A binder for this site on the bacteriophage T5 Orf172 DNA-binding domain-containing protein from Sphingomonadales faced a mixed chemical problem. The surface combined aromatic rings and alanines, which invite nonpolar packing, with arginines and lysines, which are costly to strip of water unless given polar partners. Everything said here about structure and binding came from computational prediction, not from measurement.

The target sequence: MARLTKAHLRYLKHHGIEPEEAFDASGLKRAEYRPRMKAEGKFVAYGVTPCHNGHALRNRYGNCIQCSPASIAFARRSELSGYLYLARSSGLGLIKVGFSSDDPDNRIYIANLDGYGGAWDWQICATVWADHAGAKEIAVHQSLSDFRAERAWIRNGTAIVSKELFDCDLAAAIGALSAHLTAKELQMIEYR

The starting 63-residue minibinder: DIDDLMEEIMNALYGSDDDSSSSSASKESSSSDDGEKVTRYLTPRGYLLTHYDDGSLQVEKIK

Co-folded model of the target and the binder:
């Protein structure tokens, strides 16, 4: 039957994936193992249909993690818990939507040192600790995509264009954030 | 649904060949005005993904 080979275990170790995060998907289609992996906190499936290159390690989205190693880091970031935060620059009249694995005050302190988007007056408006905060940040950005604003500024001699700024009022940003939170997370939003 | 959005994104960026579905994202690479390389994907459900070299991702629903 399917099992993790020594080569699989070496590959998982190289990428910081513990064997306890592996799910035996033998005899299961993706529609069957994906929800079980999520419910059980599993990150990689084995016993799956081999990819075109003969590999049999997939994430819960079906990507071959040996053909696409970059999918490992992307999925990890999307599944991290952490703070989602909204910040506002009164000078720009723009909202910044961000994710931070630690205190968002540190992230905003750095944004103000760097002049993010050409502003030095970023202030936190709301924070919330959330599960799967990386994925929720993507979802909030998508929800606000009609309001996306680009601002260029110079950092250490390099032109940077903002990717996290939105030309919307705070209420719209809170609404987009709230739409992707669980009931428990909604109760835990800290407004400032 | 966030899970559905993430599945769409991950399949567009990294592919899945265990499905018999004929639908797949279209892919175009370009440089932005500041010389930053970007790759754009249009997913079957109408998401436009802009994936930057630094790993950041912008997602927009087209219609």
């Amino acid at each position: 039957m399917a099992r993790l080979t020594k080569a699989h275990l070496r590959y998982l170790k190289h990428h910081g994936i513990e064997p306890e995060e592996a799910f035996d998907a033998s005899g299961l289609k993706r529609a069957e193992y994906r929800p079980r992996m999520k419910a059980e906190g599993k990150f990689v499936a084995y016993g799956v249909t081999p990819c075109h290159n003969g590999h049999a390690l997939r994430n819960r989205y079906g990507n071959c993690i040996q053909c696409s190693p970059a999918s490992i880091a992307f999925a990890r970031r999307s599944e991290l818990s952490g703070y989602l935060y909204l910040a506002r620059s009164s000078g720009l009249g723009l909202i910044k939507v961000g994710f931070s694995s630690d205190d968002p005050d540190n992230r905003i302190y750095i944004a103000n040192l760097d002049g993010y988007g050409g502003a030095w007056d970023w202030q936190i408006c709301a924070t919330v600790w959330a599960d799967h905060a990386g994925a929720k940040e993507i979802a909030v950005h998508q929800s606000l995509s009609d309001f996306r604003a680009e601002r260029a500024w110079i950092r250490n001699g390099t032109a940077i264009v903002s990717k996290e700024l939105f030309d919307c009022d705070l209420a719209a940003a809170i609404g987009a954030l709230s739409a992707h939170l669980t009931a428990k997370e909604l109760q835990m939003i800290e407004y400032r | 649904d966030i899970d559905d959005l993430m599945e769409e994104i991950m399949n567009a960026l990294y592919g899945s060949d265990d499905d018999s579905s004929s639908s797949s994202a279209s892919k175009e690479s370009s440089s932005s005005d500041d010389g930053e390389k970007v790759t754009r994907y249009l997913t079957p459900r109408g998401y436009l993904l802009t994936h930057y070299d630094d790993g950041s991702l912008q997602v927009e629903k087209i219609k």

In the starting model, the binder's helix laid Met6, Ile9, Met10 and Tyr14 across a target patch that included Tyr61, Phe74 and Ala135. An acidic binder loop, containing Asp17 to Asp19, faced the target's Arg30 and Arg58, while the binder's strands reached the target's Gln142, Arg148 and Lys163. Each mutant was compared with the parent sequence, meaning the best design up to that point.

The first mutant, carrying I9V, Y14T, D18E and Y52F, came out far behind in the prediction. In the parent, the binder's Ile9 and Tyr14 both lay against the target's Phe74, with Tyr14 also covering Asn63, Ser68, Ala70 and Ser71. Binder Asp18 paired with target Arg30, and binder Tyr52 touched target Lys163. Shrinking both helix side chains plausibly left the patch underfilled, but the mutant could not be placed reliably, so its contacts were unknown.

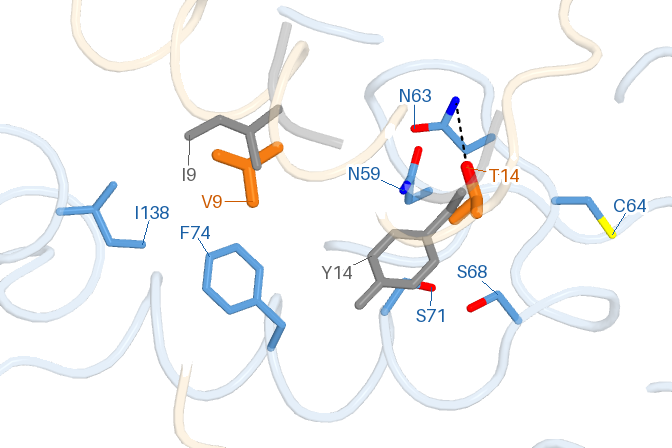
Y14T and I9V near the target's Asn63, Ser71 and Phe74, with old side chains gray, new ones orange and target residues blue. In every panel, a dashed line is a polar contact in that particular model; the text follows the consensus of the predictions, so the two can differ.

The combination of I9W, M10I, D17M and Q58E was strongly disfavored by the calculation. The binder's Met10 had fitted among the target's Tyr61, Ser71, Phe74 and Ala75, and its Asp17 had made a salt bridge to the target's Arg58. Methionine could not replace that charge, and a bulky Trp9 beside a β-branched Ile10 may have fitted the patch poorly. No dependable model emerged to test these ideas or to show how the binder's Glu58 sat.

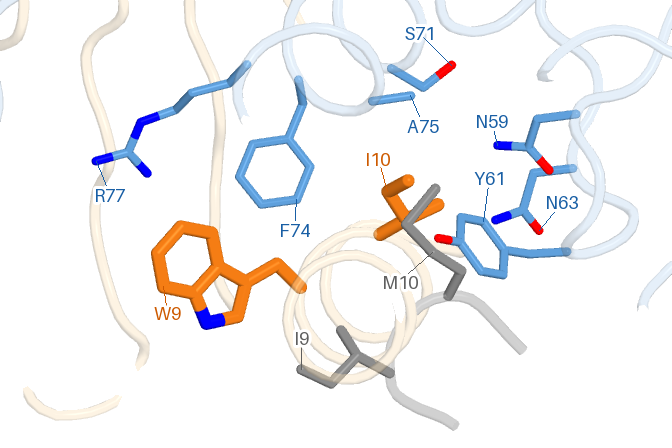
M10I and I9W beside the target's Tyr61, Phe74 and Ala75.

Together, D17F, D18Y and Y52R were predicted to destabilize the complex greatly. The binder lost the carboxylates that had paired with the target's Arg58 and Arg30, and gained an arginine where Tyr52 had touched the target's Lys163. Poorer charge matching was a reasonable explanation, although the binding geometry remained uncertain.

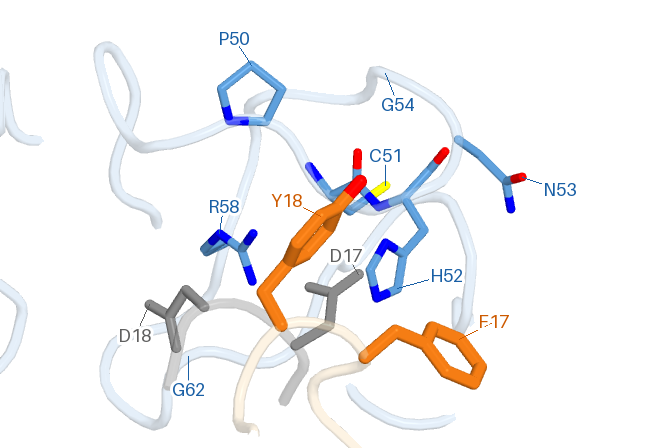
D18Y and D17F near the target's His52 and Arg58, with the mutant laid onto the parent's pose.

A mutant with E8D, M10F and D33P came out ahead in the prediction. The binder's Phe10 kept methionine's contacts with the target's Tyr61, Phe74 and Ala75 and its backbone hydrogen bond to Asn63, though not the contact with Ser71. A rigid ring may have suited these aromatic neighbors better than a flexible chain. Binder Asp8 and Pro33 made no lasting contact, yet could have contributed through the fold. All three substitutions entered the parent sequence.

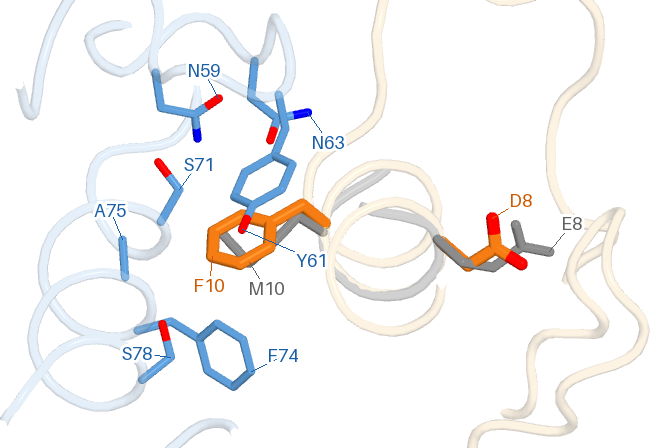
M10F and E8D, shown with the target's Tyr61, Phe74 and Ala75.

The calculation heavily disfavored the set Y14N, G15S and V59Q, for which it found no trustworthy arrangement. Asparagine was too small to cover the surface under the binder's Tyr14, and serine restricted the backbone at Gly15, just past the helix. Glutamine replaced a binder valine that had rested on the target's Gln142, with its backbone hydrogen-bonded to Arg148. Any of these could have been responsible.

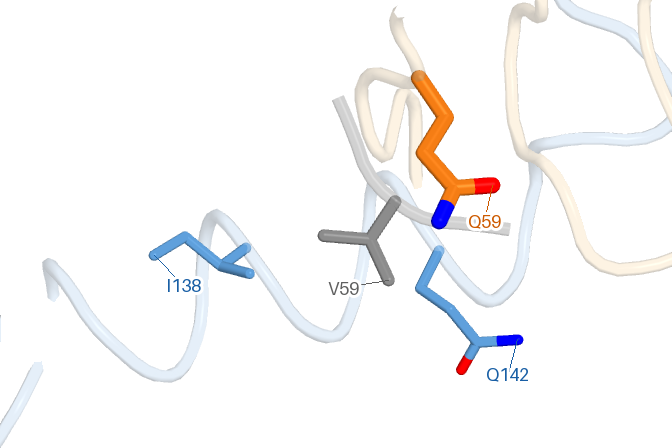
V59Q near the target's Ile138 and Gln142, with the mutant laid onto the parent's pose.

With E7D, Y14F, D19S and Q58F, the design fell far behind in the prediction. The binder's Asp7 retained the salt bridge to the target's Arg34 but, being shorter, no longer packed against Arg34 or Tyr61. Binder Ser19 lost a marginal approach to the target's Arg30 and Arg58. The new phenylalanines at binder positions 14 and 58 touched the same residues as their predecessors, so the contacts did little to explain the size of the loss.

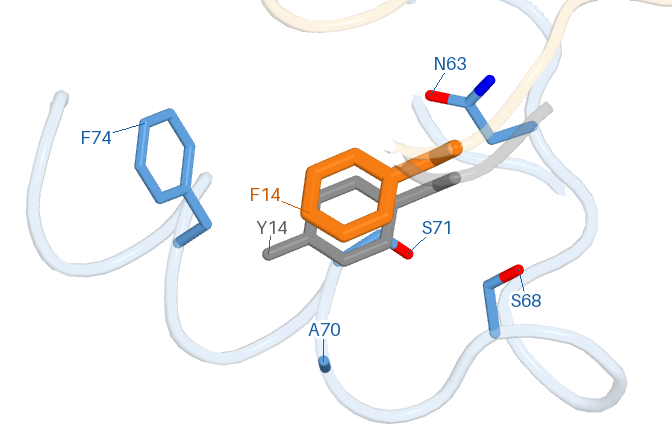
Y14F among the target's Asn63, Ser68, Ala70, Ser71 and Phe74.

The substitutions E36Q, Y52F and L57I left the prediction essentially unchanged. Neutralizing the binder's Glu36 removed its salt bridge to the target's Lys163, while binder Phe52 still packed on that lysine and binder Ile57 met the target's Phe74 more fully than leucine had. Either these changes mattered little or they offset one another. The parent sequence was retained.

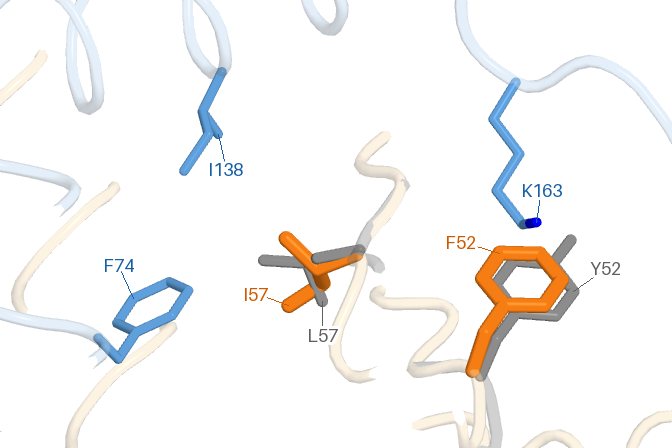
L57I and Y52F with the target's Phe74, Ile138 and Lys163.

Introducing N11L, D17Y and S20Y was predicted to destabilize the complex severely. The binder's Asn11 had hydrogen-bonded to the target's Arg30, whereas leucine only grazed Tyr61. Binder Asp17 had hydrogen-bonded to the target's His52 and paired with Arg58, whereas tyrosine found no stable partner. The binder's Tyr20 did lie against target Arg30, but this packing apparently could not repay the lost polar bonds.

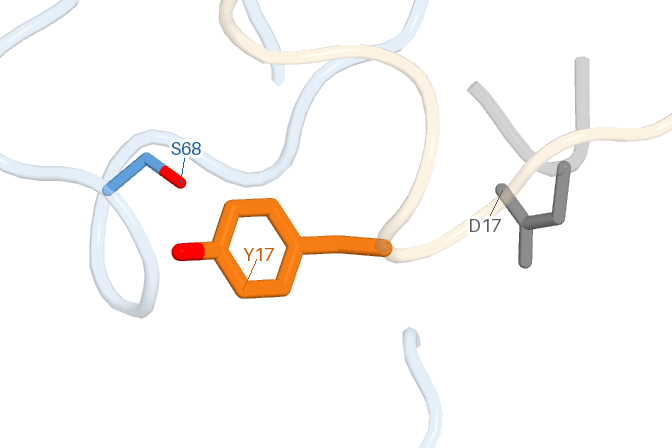
D17Y and the target's Ser68, with the parent binder laid onto the mutant's pose.

The mutant bearing I2Q, D17I and D19Y also came out far behind in the prediction. The binder's Ile2 had packed on the target's Lys136, Ala139 and His180, while the more polar glutamine reached only Ala135. In the binder's loop, Ile17 merely brushed the target's His52, with no bridge to Arg58, and Tyr19 held no contact. Both the start of the helix and the loop beyond it seemed to have lost their hold.

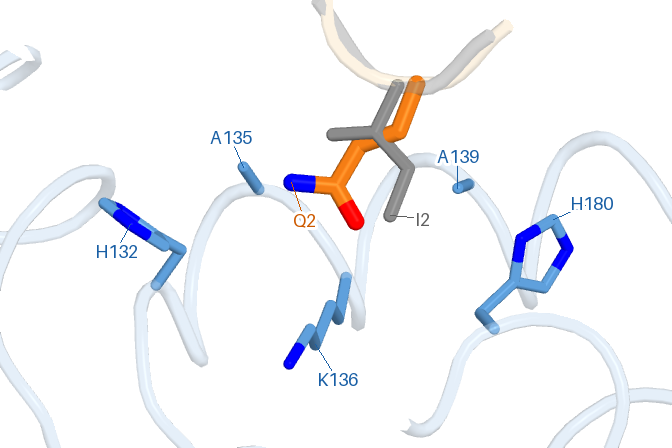
I2Q beside the target's Ala135, Lys136, Ala139 and His180.

Combining E7D, Y14E and D17I was strongly disfavored by the calculation. This shortened the binder side chain that lay on the target's Arg34 and Tyr61, put a charge where a ring had covered the target's Ala70 and Phe74, and removed the partner of the target's Arg58. Charged and nonpolar groups may each have ended up in the wrong surroundings, though no reliable model was available to show it.

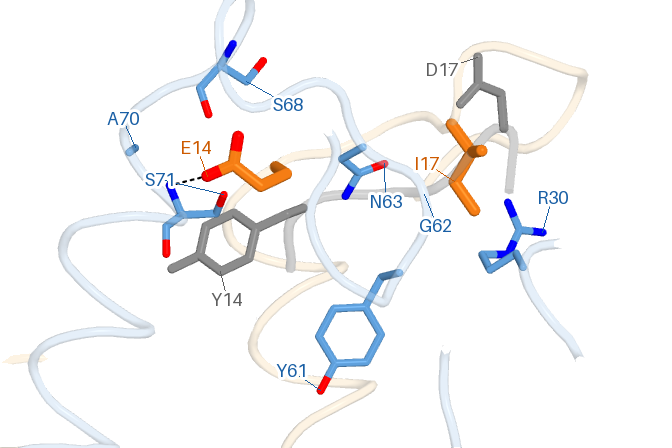
Y14E and D17I near the target's Arg30, Asn63 and Ser68.

The group S20D, D34F, Q58A and E60K was predicted to stabilize the complex. The binder's Asp34 had scarcely reached the target's Val161, but Phe34 packed on Glu150, Ala152 and Val161. Binder Lys60 rested on the target's Ser145 and formed a salt bridge with Asp146, which glutamate could not do. Binder Asp20 settled against the target's Arg30, and binder Ala58 kept contact with Arg148 while giving up Lys163. The added nonpolar packing and better charge matching were both plausible causes, and all four substitutions passed into the parent sequence.

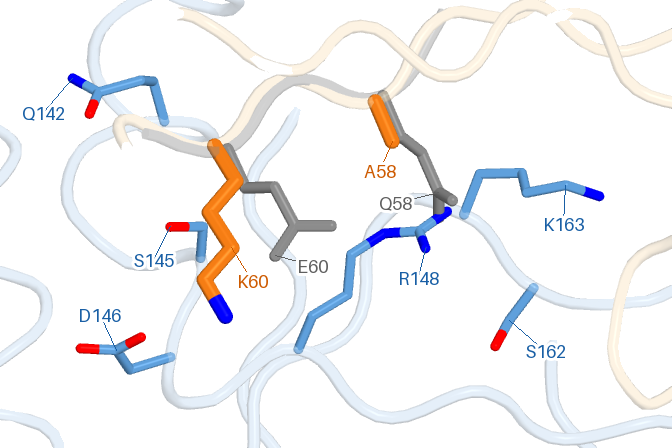
Q58A and E60K with the target's Ser145, Asp146, Arg148 and Lys163.

The calculation neither favored nor disfavored S26T, K37S and K63Q to any clear degree. None of these binder positions held a contact with the target before or after, which was consistent with the result, although a hydrogen bond from binder Asn11 to target Asn63 disappeared. The parent sequence stayed as it was.

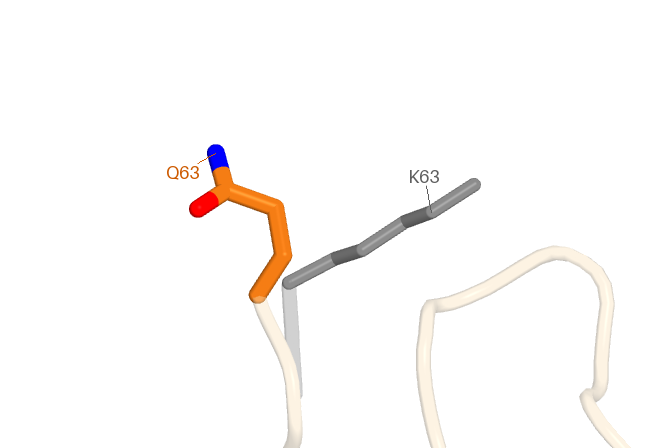
K63Q, with no target residue close enough to be drawn.

A mutant containing L5I, F10N, D19E and E36D came out far behind in the prediction. The binder's Asn10 hydrogen-bonded to the target's Asn59 and still touched Tyr61 and Phe74, but lost the ring's packing on Phe43, Ser71 and Ala75. Binder Glu19 traded a salt bridge to the target's Arg58 for hydrogen bonds to Tyr33 and Thr49, and the shorter binder Asp36 no longer paired with target Lys163. Binder Ile5 added a contact with target Gln142. The new interactions apparently did not compensate for the lost packing and ion pairs.

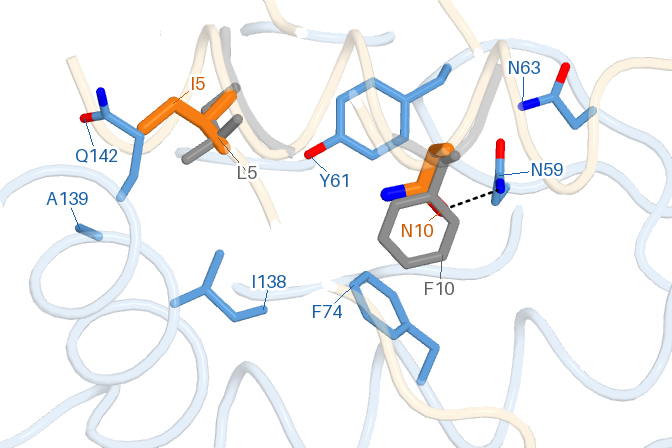
F10N and L5I with the target's Asn59, Tyr61, Phe74 and Ala139.

The substitutions Y14S, S56Q and K60N were predicted to destabilize the complex by a wide margin. The binder's Ser14 touched only the target's Asn63, abandoning Ser68, Ala70, Ser71 and Phe74. Binder Asn60 exchanged the salt bridge to the target's Asp146 for a hydrogen bond to Arg148, and binder Gln56 packed on target Lys163. The uncovered patch was the likeliest cause, perhaps compounded by the lost charge pair.

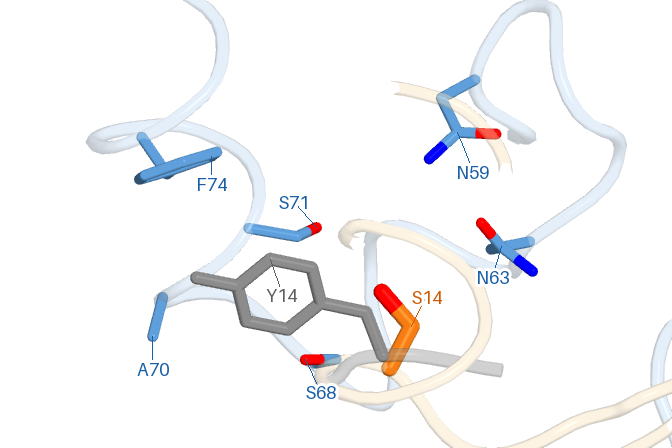
Y14S near the target's Asn63, Ser68, Ala70 and Phe74.

The calculation disfavored D18L, S56D and K60F. The binder's Asp18, by then hydrogen-bonded to the backbone of the target's His52, gave way to a leucine lying on Asn63, although binder Asp17 took over the His52 bond. Binder Phe60 packed on the target's Ser145 and Arg148 but could not pair with Asp146. A new salt bridge from binder Asp56 to target Lys163 seemed insufficient to offset these changes.

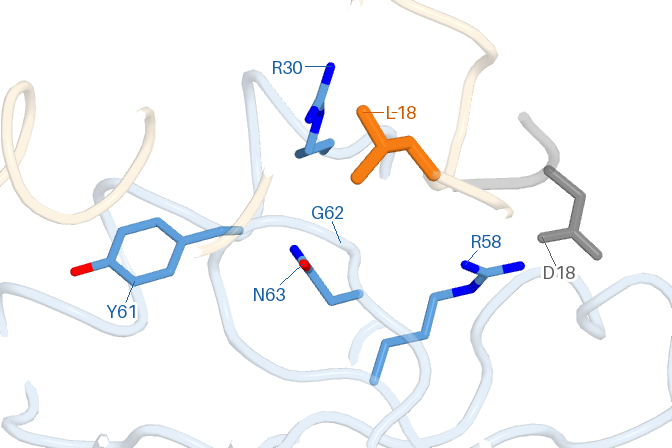
D18L near the target's Arg30, Arg58 and Asn63, with the parent binder laid onto the mutant's pose.

With S26T, S31I and D53P, the design came out ahead in the prediction. None of these binder residues, old or new, stayed in contact with the target, so any effect was presumably indirect. Threonine and isoleucine suit β-strands such as the one they occupied, and proline can stiffen a loop. Elsewhere, the binder's Phe10, Ser16 and Asp17 gained hydrogen bonds to the target's Asn63, Arg30 and His52, respectively, while binder Asp3 and Met6 lost some contacts. This mutant became the parent sequence.

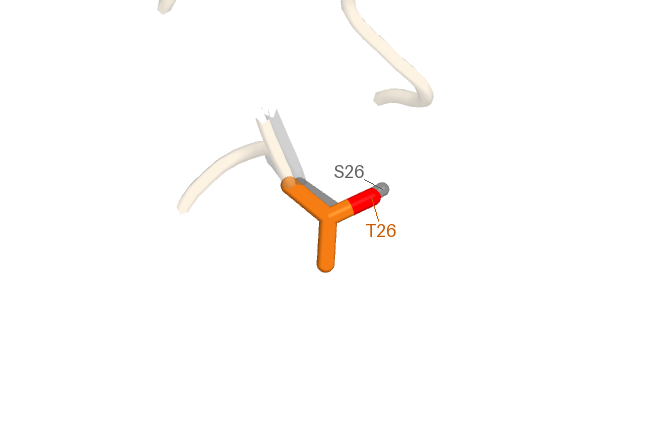
S26T, shown without target residues because none lay near enough.

The set F10Y, Y14L, D17Y and E36I was strongly disfavored by the calculation. The binder's Tyr10 kept the aromatic packing but lost its backbone hydrogen bond to the target's Asn63, and binder Leu14 no longer reached the target's Ser68, Ala70 or Phe74. Binder Tyr17 lay on the target's Arg58 without a salt bridge or bonds to His52. Binder Ile36 escaped the like charge of target Glu150 but forfeited the pairing with Lys163. These losses probably added up.

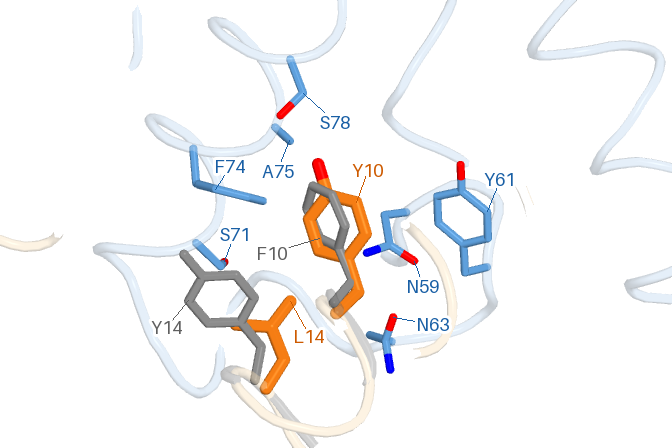
F10Y and Y14L beside the target's Tyr61, Asn63, Ser71 and Phe74.

The best design overall therefore carried E8D, M10F, S20D, S26T, S31I, D33P, D34F, D53P, Q58A and E60K. It came out far ahead of the start in the prediction, with a confidently modelled interface.

Its sequence: DIDDLMEDIFNALYGSDDDDSSSSATKESSISPFGEKVTRYLTPRGYLLTHYPDGSLAVKKIK

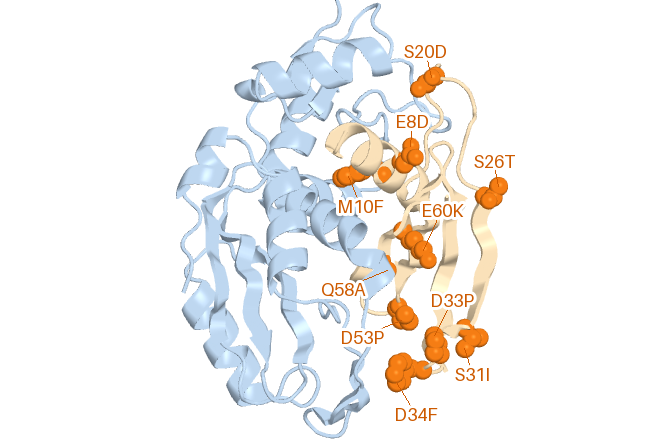
The final complex, with the target pale blue, the binder pale orange and side chains that differ from the start as orange spheres.

The predictions favored a binder that covered the target's Tyr61 and Phe74 patch with Phe10 and Tyr14, flanked by nonpolar Ile2, Met6 and Ile9. They favored carboxylates toward the basic rim, with binder Glu7 facing the target's Arg30 and Arg34, Asp18 facing Arg30, and Asp17 engaging His52 and Arg58. Farther along the site, the preferred design placed a ring at binder position 34 against the target's Ala152 and Val161, and a positive charge at binder position 60 opposite the target's Asp146. Strand-forming residues and loop prolines away from the interface may also have helped.

The changes to avoid, by these calculations, were replacing the binder's Tyr14, even with phenylalanine, putting nonpolar or aromatic side chains in place of Asp17 or Asp18, and making position 10 small and polar. Because every substitution was tested alongside others, these preferences remained inferences from recurring patterns and modelled contacts.